# A nanobody against a bacterial Fido domain protein

The binder covers a mostly helical surface of its target, a bacterial Fido domain-containing protein. Nonpolar side chains lie there among charged and polar ones, with strand and loop residues alongside.

Target sequence: MNYLNMNQILAIYYEVIEHTGGAKGIRDVRLLESAIARPQATFTKKDLYPNVFSKAAALGHSIISNHPFIDGNKRTGYMTMRLFLNVNGYDMKAPLQEKYEFVMEIAKGMSKEKSIAKWLKEHSQKIEKTTS

Starting nanobody: QVQLVESGGGLVQAGGSLRLSCVVSGSTFSTLVMGWYRQAPGKQRELVAAIFSRGATIYVDSVKGRFTISKDNAKKTVYLQMNSLKPEDTADYFCNLLRLTPDFTQVWGQGTQVTVSS

This is the structural model for those sequences.
């Protein structure tokens, strides 16, 4: 399992905010640290998020819902989930409108880690040789 | 349209070195990350290394200390320096680019073969 660290998530953030505009900055670094640690969280020495999709869901939910950044939390959280899946051998495949609705449901507090993980599993494919 | 062309693959003895190149051509949108993936016969494609536009890097554990990803923005080229090669490194190596578009599209190269013999 390949995990993303603070520098990598900040790299995602700065790329996102540079292209979209909005107020730059970290609103609360502790929320960002918490989000980064979430995929490796354990209870009774067992992973709380046992698979790639539940780990991606925990990471993305934390960024989108807890707003560690001043602006760009939705796009950063979405992109972070995509990159986490990619570095673990999966590619998200869904129409743009469905991706948008997926992110908005998280931001509105309508989706939790379990339902996010289910959506990611249903809309992701293993990365294969030179497919479009 | 963006295209990626890999080169530098070949046959090498265990313990040897190769340098892969990935040249980006065509019109470009903002790039979030470029990377190298590999796929051995009958196995899933896996990340090897990635580099963000701002210079942060990712390495999988199996290549840390042996492989180095770098880029040359003027040449629009990403490199993978592979040292201390092992037979387990034998695979097709693919360059990948993730774009900052509304759909966050990916672009793949056609790959370059690396074979490491004992």
């Amino acid at each position: 399992m390949n995990y993303l660290n603070m520098n990598q998530i900040l790299a995602i953030y700065y790329e996102v905010i540079e292209h979209t505009g909005g107020a730059k900055g970290i609103r609360d670094v502790r929320l960002l640290e918490s989000a980064i640690a979430r995929p490796q969280a354990t209870f009774t020495k067992k992973d709380l998020y046992p698979n790639v999709f539940s780990k991606a869901a925990a990471l993305g939910h934390s960024i989108i819902s807890n707003h560690p950044f001043i602006d760009g939390n939705k796009r950063t959280g979405y992109m972070t989930m995509r990159l986490f899946l990619n570095v673990n051998g999966y590619d998200m495949k869904a129409p743009l409108q469905e991706k948008y609705e997926f992110v908005m449901e998280i931001a509105k507090g309508m989706s939790k880690e379990k339902s996010i993980a289910k959506w990611l599993k249903e809309h992701s494919q293993k990365i294969e040789k030179t497919t479009s | 349209q963006v295209q990626l062309v890999e080169s530098g693959g070949g046959l090498v003895q265990a313990g040897g070195s190769l340098r892969l190149s990935c040249v980006v051509s065509g019109s470009t949108f903002s790039t979030l990350v470029m990377g190298w993936y590999r796929q051995a016969p009958g196995k899933q494609r896996e990340l090897v290394a990635a580099i963000f536009s701002r210079g942060a890097t990712i390495y999988v554990d199996s290549v840390k200390g042996r492989f180095t990803i770098s880029k040359d923005n003027a040449k629009k080229t990403v490199y993978l320096q592979m040292n201390s090669l092992k037979p387990e490194d034998t695979a097709d190596y693919f360059c990948n680019l993730l774009r900052l578009t509304p759909d966050f599209t990916q672009v793949w190269g056609q790959g370059t073969q690396v074979t490491v013999s004992s």

The structures here are computed rather than measured, so every effect on binding is a prediction. Numbering runs sequentially along each chain, not by an antibody scheme. Each step alters the best design so far and is compared with it. Substituted residues belong to the binder, and the residues they contact belong to the target.

## The three binding loops

The first step changes serine 30 to glutamine, phenylalanine 52 to serine, isoleucine 58 to leucine and leucine 100 to threonine. Ser30, in CDR1, hydrogen-bonds to His19. In CDR2, Phe52 rests against Gln8, Ala11, Ile12 and Leu83, and Ile58 against Gln8. Leu100, in CDR3, meets Glu15, Val16 and His19. True or false: the variant and the starting design bind about equally?

False: predicted binding is far worse. The model cannot place the variant reliably, so its contacts are unknown. Losing nonpolar bulk at 52 and 100 is a plausible cause.

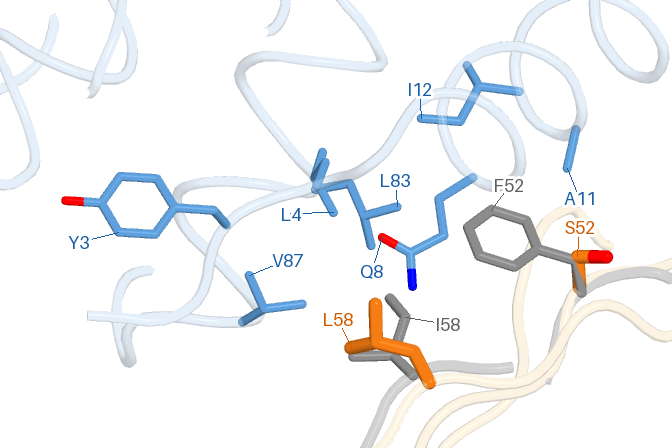
Isoleucine 58 to leucine and phenylalanine 52 to serine, overlaid on the earlier pose near Gln8, Ile12 and Leu83, with old side chains gray, new ones orange and target residues blue. Here and below, any dashes link polar atoms that lie close in one sampled model; the text follows the consensus of the predictions, so the two can differ.

Leu98, in CDR3, only grazes Leu83 and Asn86. Would binding suffer on changing leucine 98 to valine?

No, it is predicted to hold roughly steady. The shorter valine makes no lasting contact, but there was probably little to lose. Leucine stays.

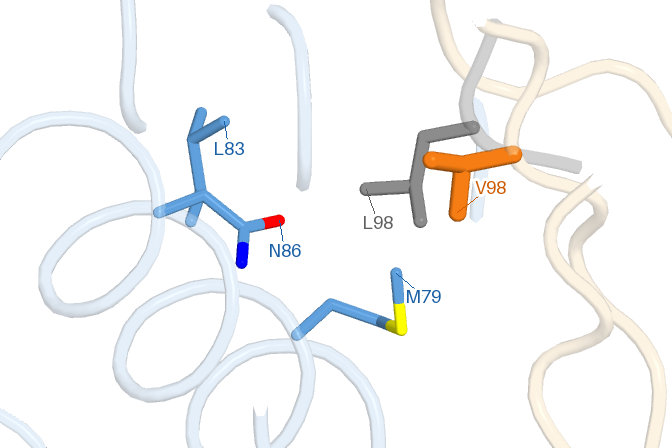
Leucine 98 to valine, with the target's Met79, Leu83 and Asn86.

Phe52 covers its patch around Ile12 and Leu83, while the backbone of Asp103, in CDR3, hydrogen-bonds to Arg82 and Lys99. How would binding shift with phenylalanine 52 to threonine and aspartate 103 to glutamate?

It would likely weaken, and both are dropped. Thr52 reaches only Ala11, and Glu103 trades the hydrogen bonds for contact with Leu96. Either loss could be responsible.

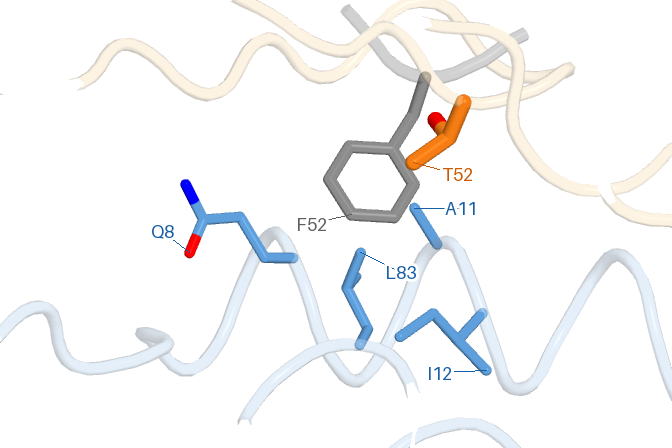
Phenylalanine 52 to threonine, with the target's Gln8, Ala11, Ile12 and Leu83.

Is phenylalanine 52 to glutamate, on its own, a favourable change against that same patch?

No, it is predicted to be strongly unfavourable, and no dependable binding arrangement emerges. A charge is probably costly to bury on this largely nonpolar surface.

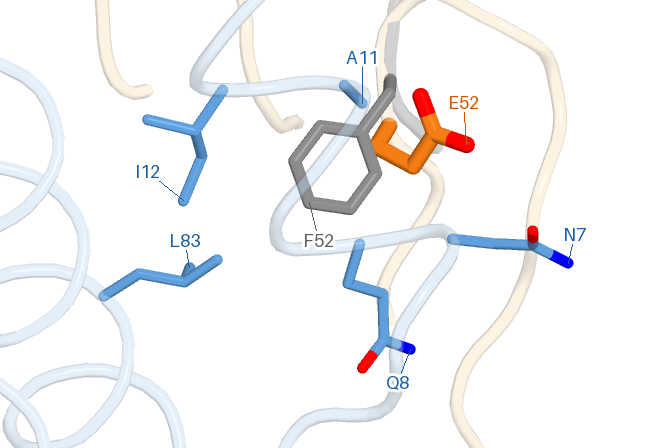
Phenylalanine 52 to glutamate, with the target's Gln8, Ala11, Ile12 and Leu83.

Arg54, in CDR2, leans on Tyr14 and forms a salt bridge with Glu18. Thr105, in CDR3, has no regular partner. Do arginine 54 to lysine and threonine 105 to asparagine make a poorer binder?

No, the model finds it about equivalent. Lysine keeps the salt bridge, which may explain the tie, and Asn105 also stays clear of the target. The starting design remains the best so far.

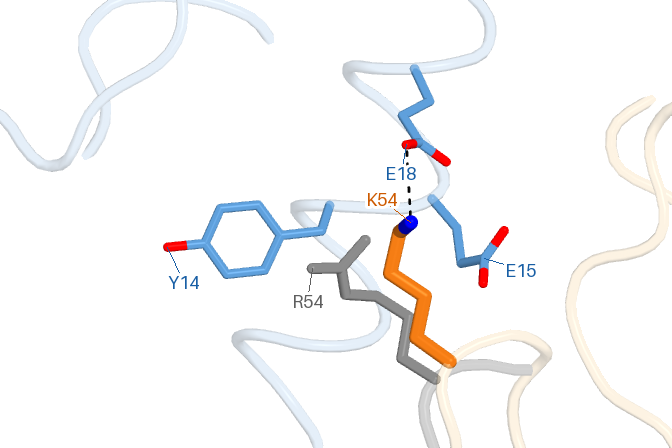
Arginine 54 to lysine, with the target's Tyr14, Glu15 and Glu18.

## Around the target's Leu83 and Arg82

Val33, in CDR1, just brushes Leu83. Is it true that changing valine 33 to phenylalanine leaves binding about the same?

No, the variant is predicted to bind better and becomes the best design so far. The ring settles against Leu83, apparently filling space that valine leaves open.

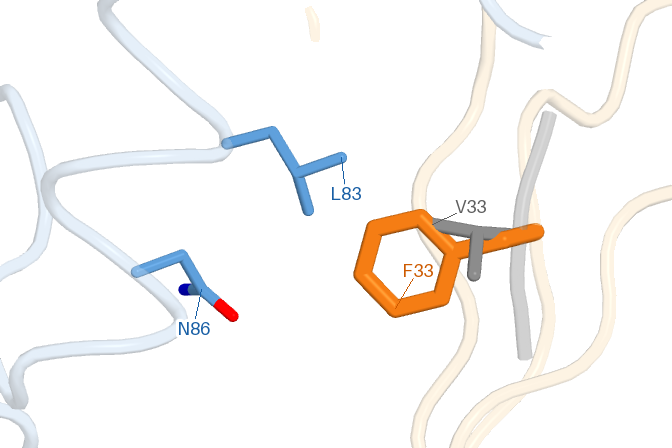
Valine 33 to phenylalanine, with the target's Leu83 and Asn86.

The next step changes arginine 54 to glycine, alanine 56 to lysine, proline 102 to aspartate and glutamine 106 to serine. Arg54 engages Tyr14 and Glu18, and Gln106 hydrogen-bonds to Asp91. Ala56 lightly touches Asn7 and Ala11, as Pro102 does Leu96 and Lys99. Would binding suffer?

Yes, badly, by prediction, so none is kept. Gly54 offers only a backbone hydrogen bond to Glu15, Ser106 loses the bond to Asp91, and Lys56 and Asp102 contribute little contact. The binder's Thr57 also loses its backbone bond to Gln8. These losses seem to outweigh new salt bridges elsewhere.

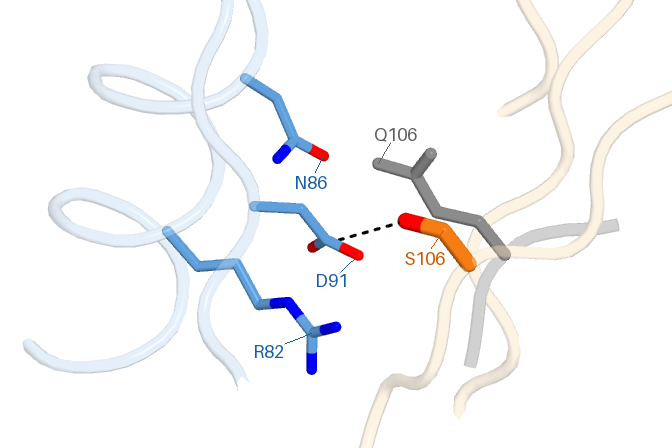
Glutamine 106 to serine, with the target's Arg82, Asn86 and Asp91.

Phe52 now lies against Ala11, Ile12 and Leu83. How would binding shift with phenylalanine 52 to leucine?

It would likely weaken, so phenylalanine stays. Leucine touches Gln8 and Ala11 but misses Ile12 and Leu83. Being nonpolar is apparently not enough without the ring's reach.

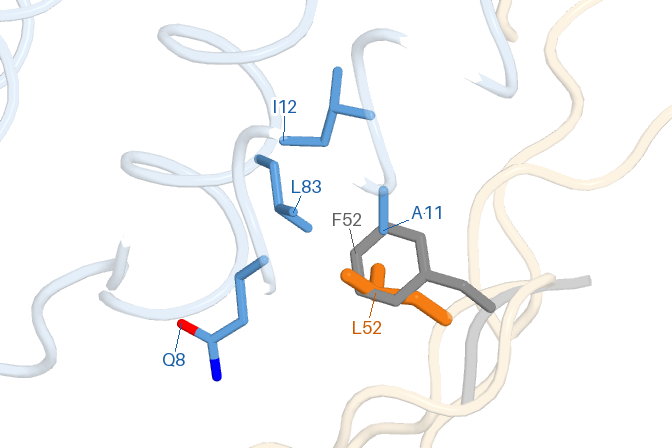
Phenylalanine 52 to leucine, with the target's Gln8, Ala11, Ile12 and Leu83.

Phe104, in CDR3, sits against Tyr78, Met79 and Arg82, with a backbone hydrogen bond to Arg82. Is phenylalanine 104 to tryptophan a favourable substitution?

Yes, the prediction is favourable, and it is carried forward. Tryptophan keeps Met79, Arg82 and the hydrogen bond but gains no new partner. Its broader ring may cover them better, though the contacts alone do not explain the gain.

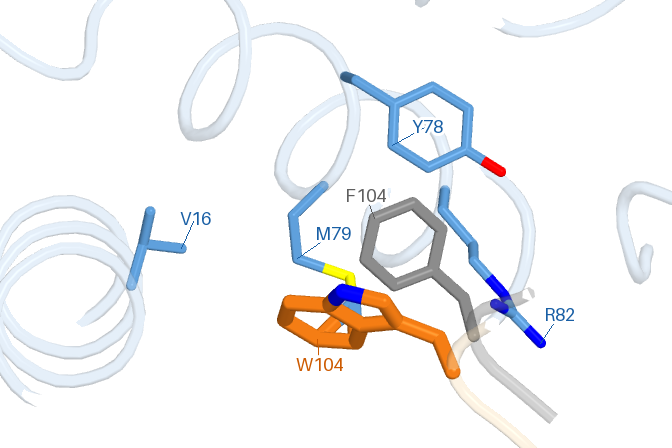
Phenylalanine 104 to tryptophan, with the target's Tyr78, Met79 and Arg82.

## Along the helix from Gln8 to His19

Ser53, in CDR2, hydrogen-bonds to Glu15, and Leu100 now rests on His19. Do serine 53 to asparagine and leucine 100 to isoleucine make a poorer binder?

No, a better one is predicted, and both are kept. Asn53 lies against Glu15 and still hydrogen-bonds to it. Ile100 contacts Glu15, Val16, His19 and Met79, and its backbone bonds to Arg75. The wider contact at 100 is a likely contributor, but neither substitution is tested alone.

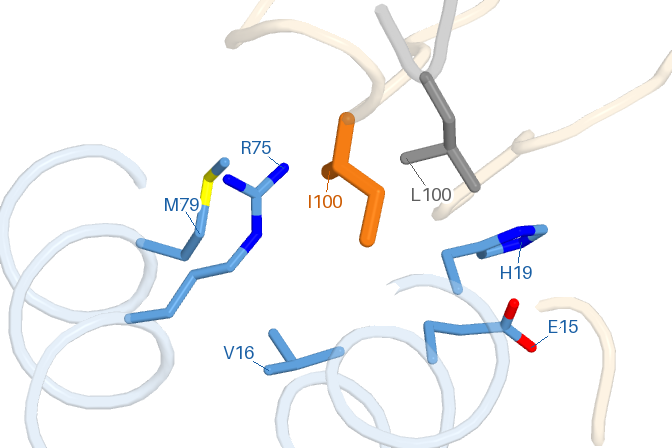
Leucine 100 to isoleucine, with the target's Glu15, Val16, His19, Arg75 and Met79.

Now take phenylalanine 52 to glutamine, arginine 54 to phenylalanine, threonine 57 to leucine and threonine 101 to glutamate. Phe52 contacts Gln8, Ala11 and Leu83, and Arg54 lies on Tyr14, near the like charge of Lys24. Thr57 bonds to Gln8 through its backbone, and Thr101 skims His19. True or false: binding stays about equal?

False: it is computed to be far worse, and the set is discarded. Phe54 spreads over Tyr14, Glu15 and Glu18, Leu57 keeps the backbone bond, and Glu101 grazes Arg75. Gln52 bonds to the backbone of Gln8 but loses Leu83, making it a likely suspect given the earlier results at 52.

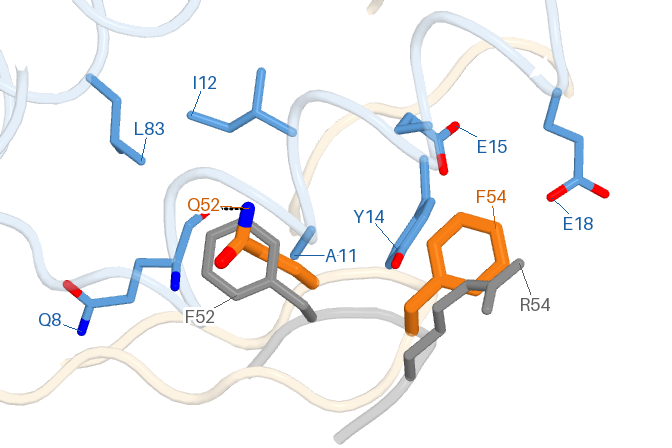
Phenylalanine 52 to glutamine and arginine 54 to phenylalanine, with target residues including Gln8, Tyr14, Glu18 and Leu83.

Leu32, in CDR1, nestles against Ile12 and Glu15, while Thr101 skims His19. Would binding suffer with leucine 32 to glutamine and threonine 101 to serine?

Yes, a large loss is predicted, and neither is kept. Ser101 meets His19, but Gln32 has no stable partner, and the binder's Ser30, Tyr37 and Asn53 lose contacts too. A polar side chain probably suits Ile12 poorly, though the pair cannot be separated.

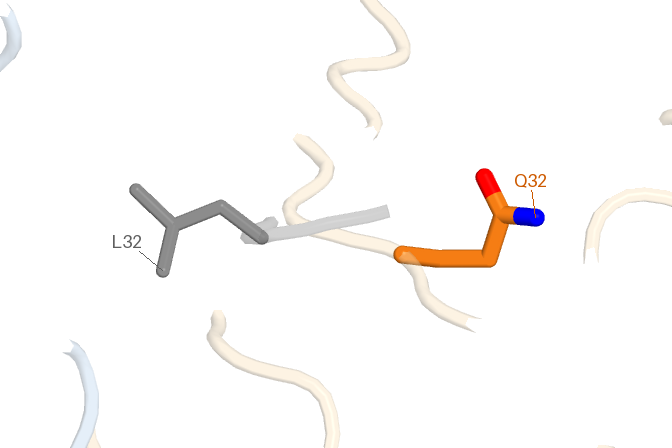
Leucine 32 to glutamine, with the old binder laid onto the new pose.

Another step changes threonine 28 to isoleucine, phenylalanine 29 to serine, alanine 56 to serine and leucine 98 to isoleucine. Thr28 and Leu98 have no consistent partners, Phe29 rests on His19, and Ala56 brushes Asn7 and Ala11. How would binding shift?

It would probably strengthen, and all four are carried forward. Ser56 hydrogen-bonds to Gln8 and Ile98 grazes Leu83 and Asn86, while Ile28 and Ser29 stay off the target. The binder also repositions: its Leu32 gains Ala11, Phe33 gains Val87, and Tyr37 bonds to the backbone of Asn86, while some other contacts lapse. The gain may come from the new bond at 56, the new fit, or both.

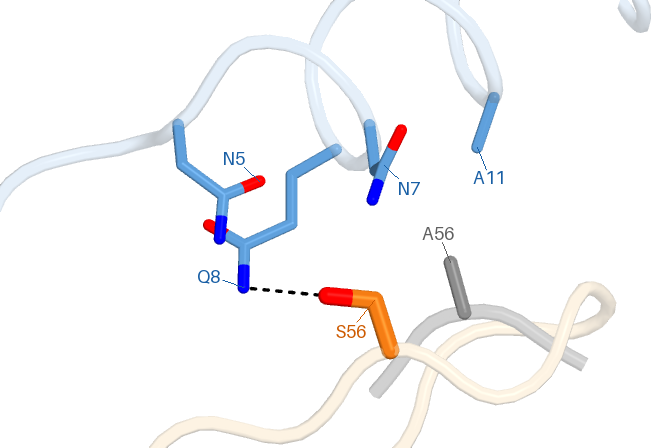
Alanine 56 to serine, with the target's Asn5, Asn7, Gln8 and Ala11.

Thr101 now lies against Glu15 and His19. Is threonine 101 to asparagine favourable?

It is predicted to be about neutral, so threonine stays. Asn101 keeps His19 and bonds to the backbone of Glu15. At Arg75, a backbone bond from the binder's Ile100 replaces the salt bridge from its Asp103, so gains and losses may cancel.

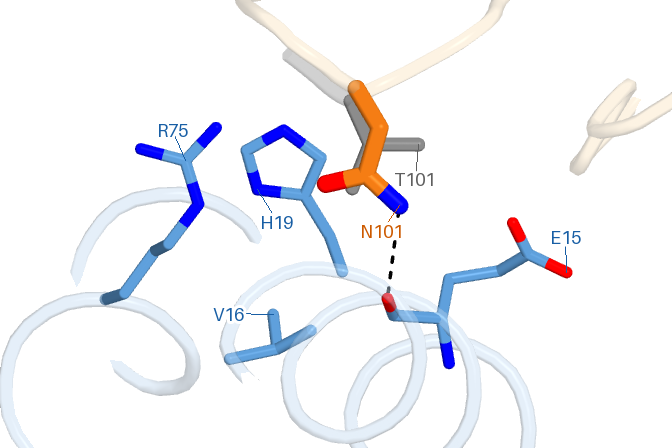
Threonine 101 to asparagine, with the target's Glu15, Val16, His19 and Arg75.

## Across both helical stretches

In the shifted pose, Phe52 spans Gln8 and Leu83. Does phenylalanine 52 to leucine make a poorer binder in this setting?

Yes, a far poorer one by prediction, and it is dropped. Leucine again meets Gln8 and Ala11 without reaching Leu83. The contacts just gained by the binder's Leu32, Phe33 and Tyr37 vanish too, suggesting that the ring supports the whole arrangement.

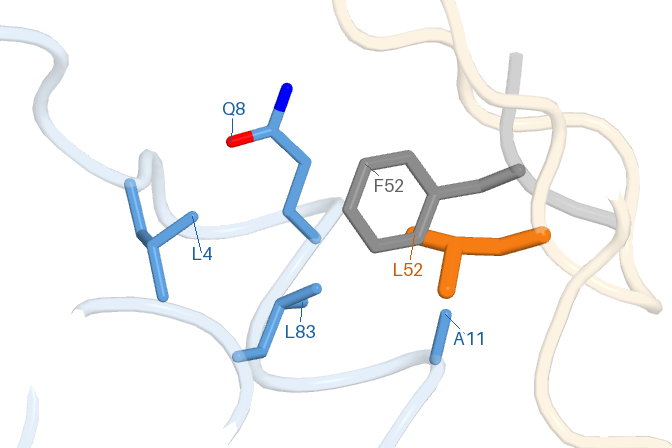
Phenylalanine 52 to leucine, with the target's Leu4, Gln8, Ala11 and Leu83.

Consider leucine 32 to tyrosine, arginine 54 to tyrosine, isoleucine 100 to threonine and aspartate 103 to glutamate. Leu32 contacts Ala11, Ile12 and Glu15, and Arg54 contacts Ala11 and Tyr14. Ile100 meets Ile12, Glu15 and Met79, and Asp103 pairs with Arg75. Is it true that binding stays about the same?

No, it is modelled as far worse, and none is kept. Tyr54 preserves its partners, but Tyr32 only grazes Glu15, Thr100 retains just Met79, and Glu103 loses the salt bridge. Losing Ile12 from both 32 and 100 may be especially costly.

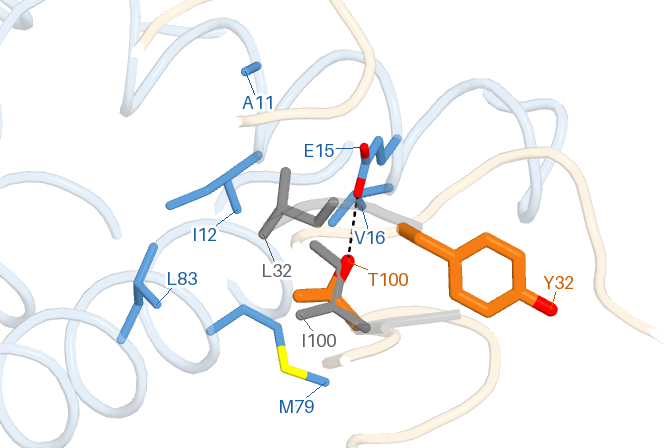
Leucine 32 to tyrosine and isoleucine 100 to threonine, with target residues including Ile12, Glu15 and Met79.

Now take asparagine 53 to leucine, arginine 54 to asparagine, isoleucine 58 to leucine and tryptophan 104 to tyrosine. Asn53 bonds to Glu15, Arg54 touches Ala11 and Tyr14, and Ile58 touches Gln8. Trp104 covers Met79, Arg82, Leu83 and Asn86. Would binding suffer?

No, it is expected to hold about steady, and the best design so far stands. Leu53 loses the hydrogen bond and Tyr104 keeps only Met79 and Arg82. Meanwhile Asn54 bonds to the backbone of Asn7 and Leu58 finds Val87, which may compensate.

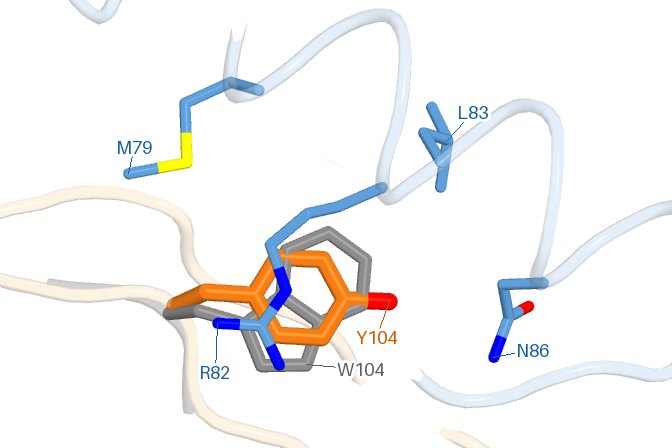
Tryptophan 104 to tyrosine, with the target's Met79, Arg82, Leu83 and Asn86.

## The whole interface

The best design overall carries Ile28, Ser29, Phe33, Asn53, Ser56, Ile98, Ile100 and Trp104. It is predicted to bind far better than the start, with a confidently modelled interface.

Final nanobody: QVQLVESGGGLVQAGGSLRLSCVVSGSISSTLFMGWYRQAPGKQRELVAAIFNRGSTIYVDSVKGRFTISKDNAKKTVYLQMNSLKPEDTADYFCNLIRITPDWTQVWGQGTQVTVSS

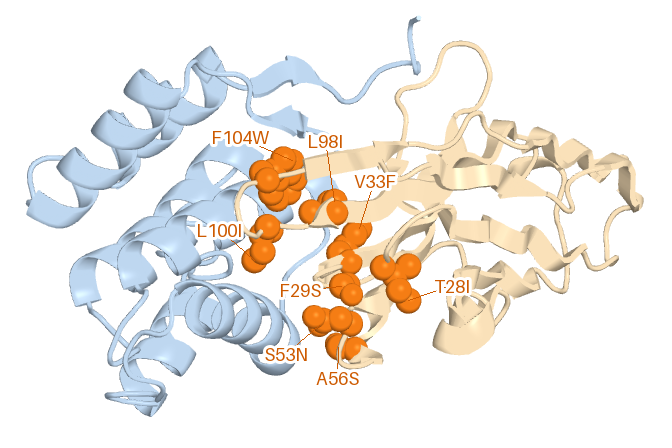
The final complex, with the target pale blue, the binder pale orange and side chains that differ from the start as orange spheres.

The predictions favour nonpolar cover over the target's Ile12, Met79, Leu83 and Val87. The clearest evidence supports phenylalanine at binder positions 52 and 33, both reaching Leu83, and a large aromatic at 104 against Met79 and Arg82, with tryptophan preferred to phenylalanine. Leu32 and Ile100 appear to suit Ile12, though they change only alongside other residues.

Polar binder residues surround this core: Ser56 and the Thr57 backbone bond to Gln8, Asn53 to Glu15, Asp103 to Arg75, and Gln106 to Asn86 and Asp91. Framework residues, including Tyr37, Gln44, Arg45 and Trp108, extend the interface toward the target's C-terminal end, but their importance is untested. Positions 54, 98, 101 and 105 accept some similar side chains with little predicted effect.

Above all, the predictions argue against replacing the ring at 52 with a smaller, polar or charged side chain. Less directly, they discourage glutamine or tyrosine at 32, threonine at 100 and glutamate at 103.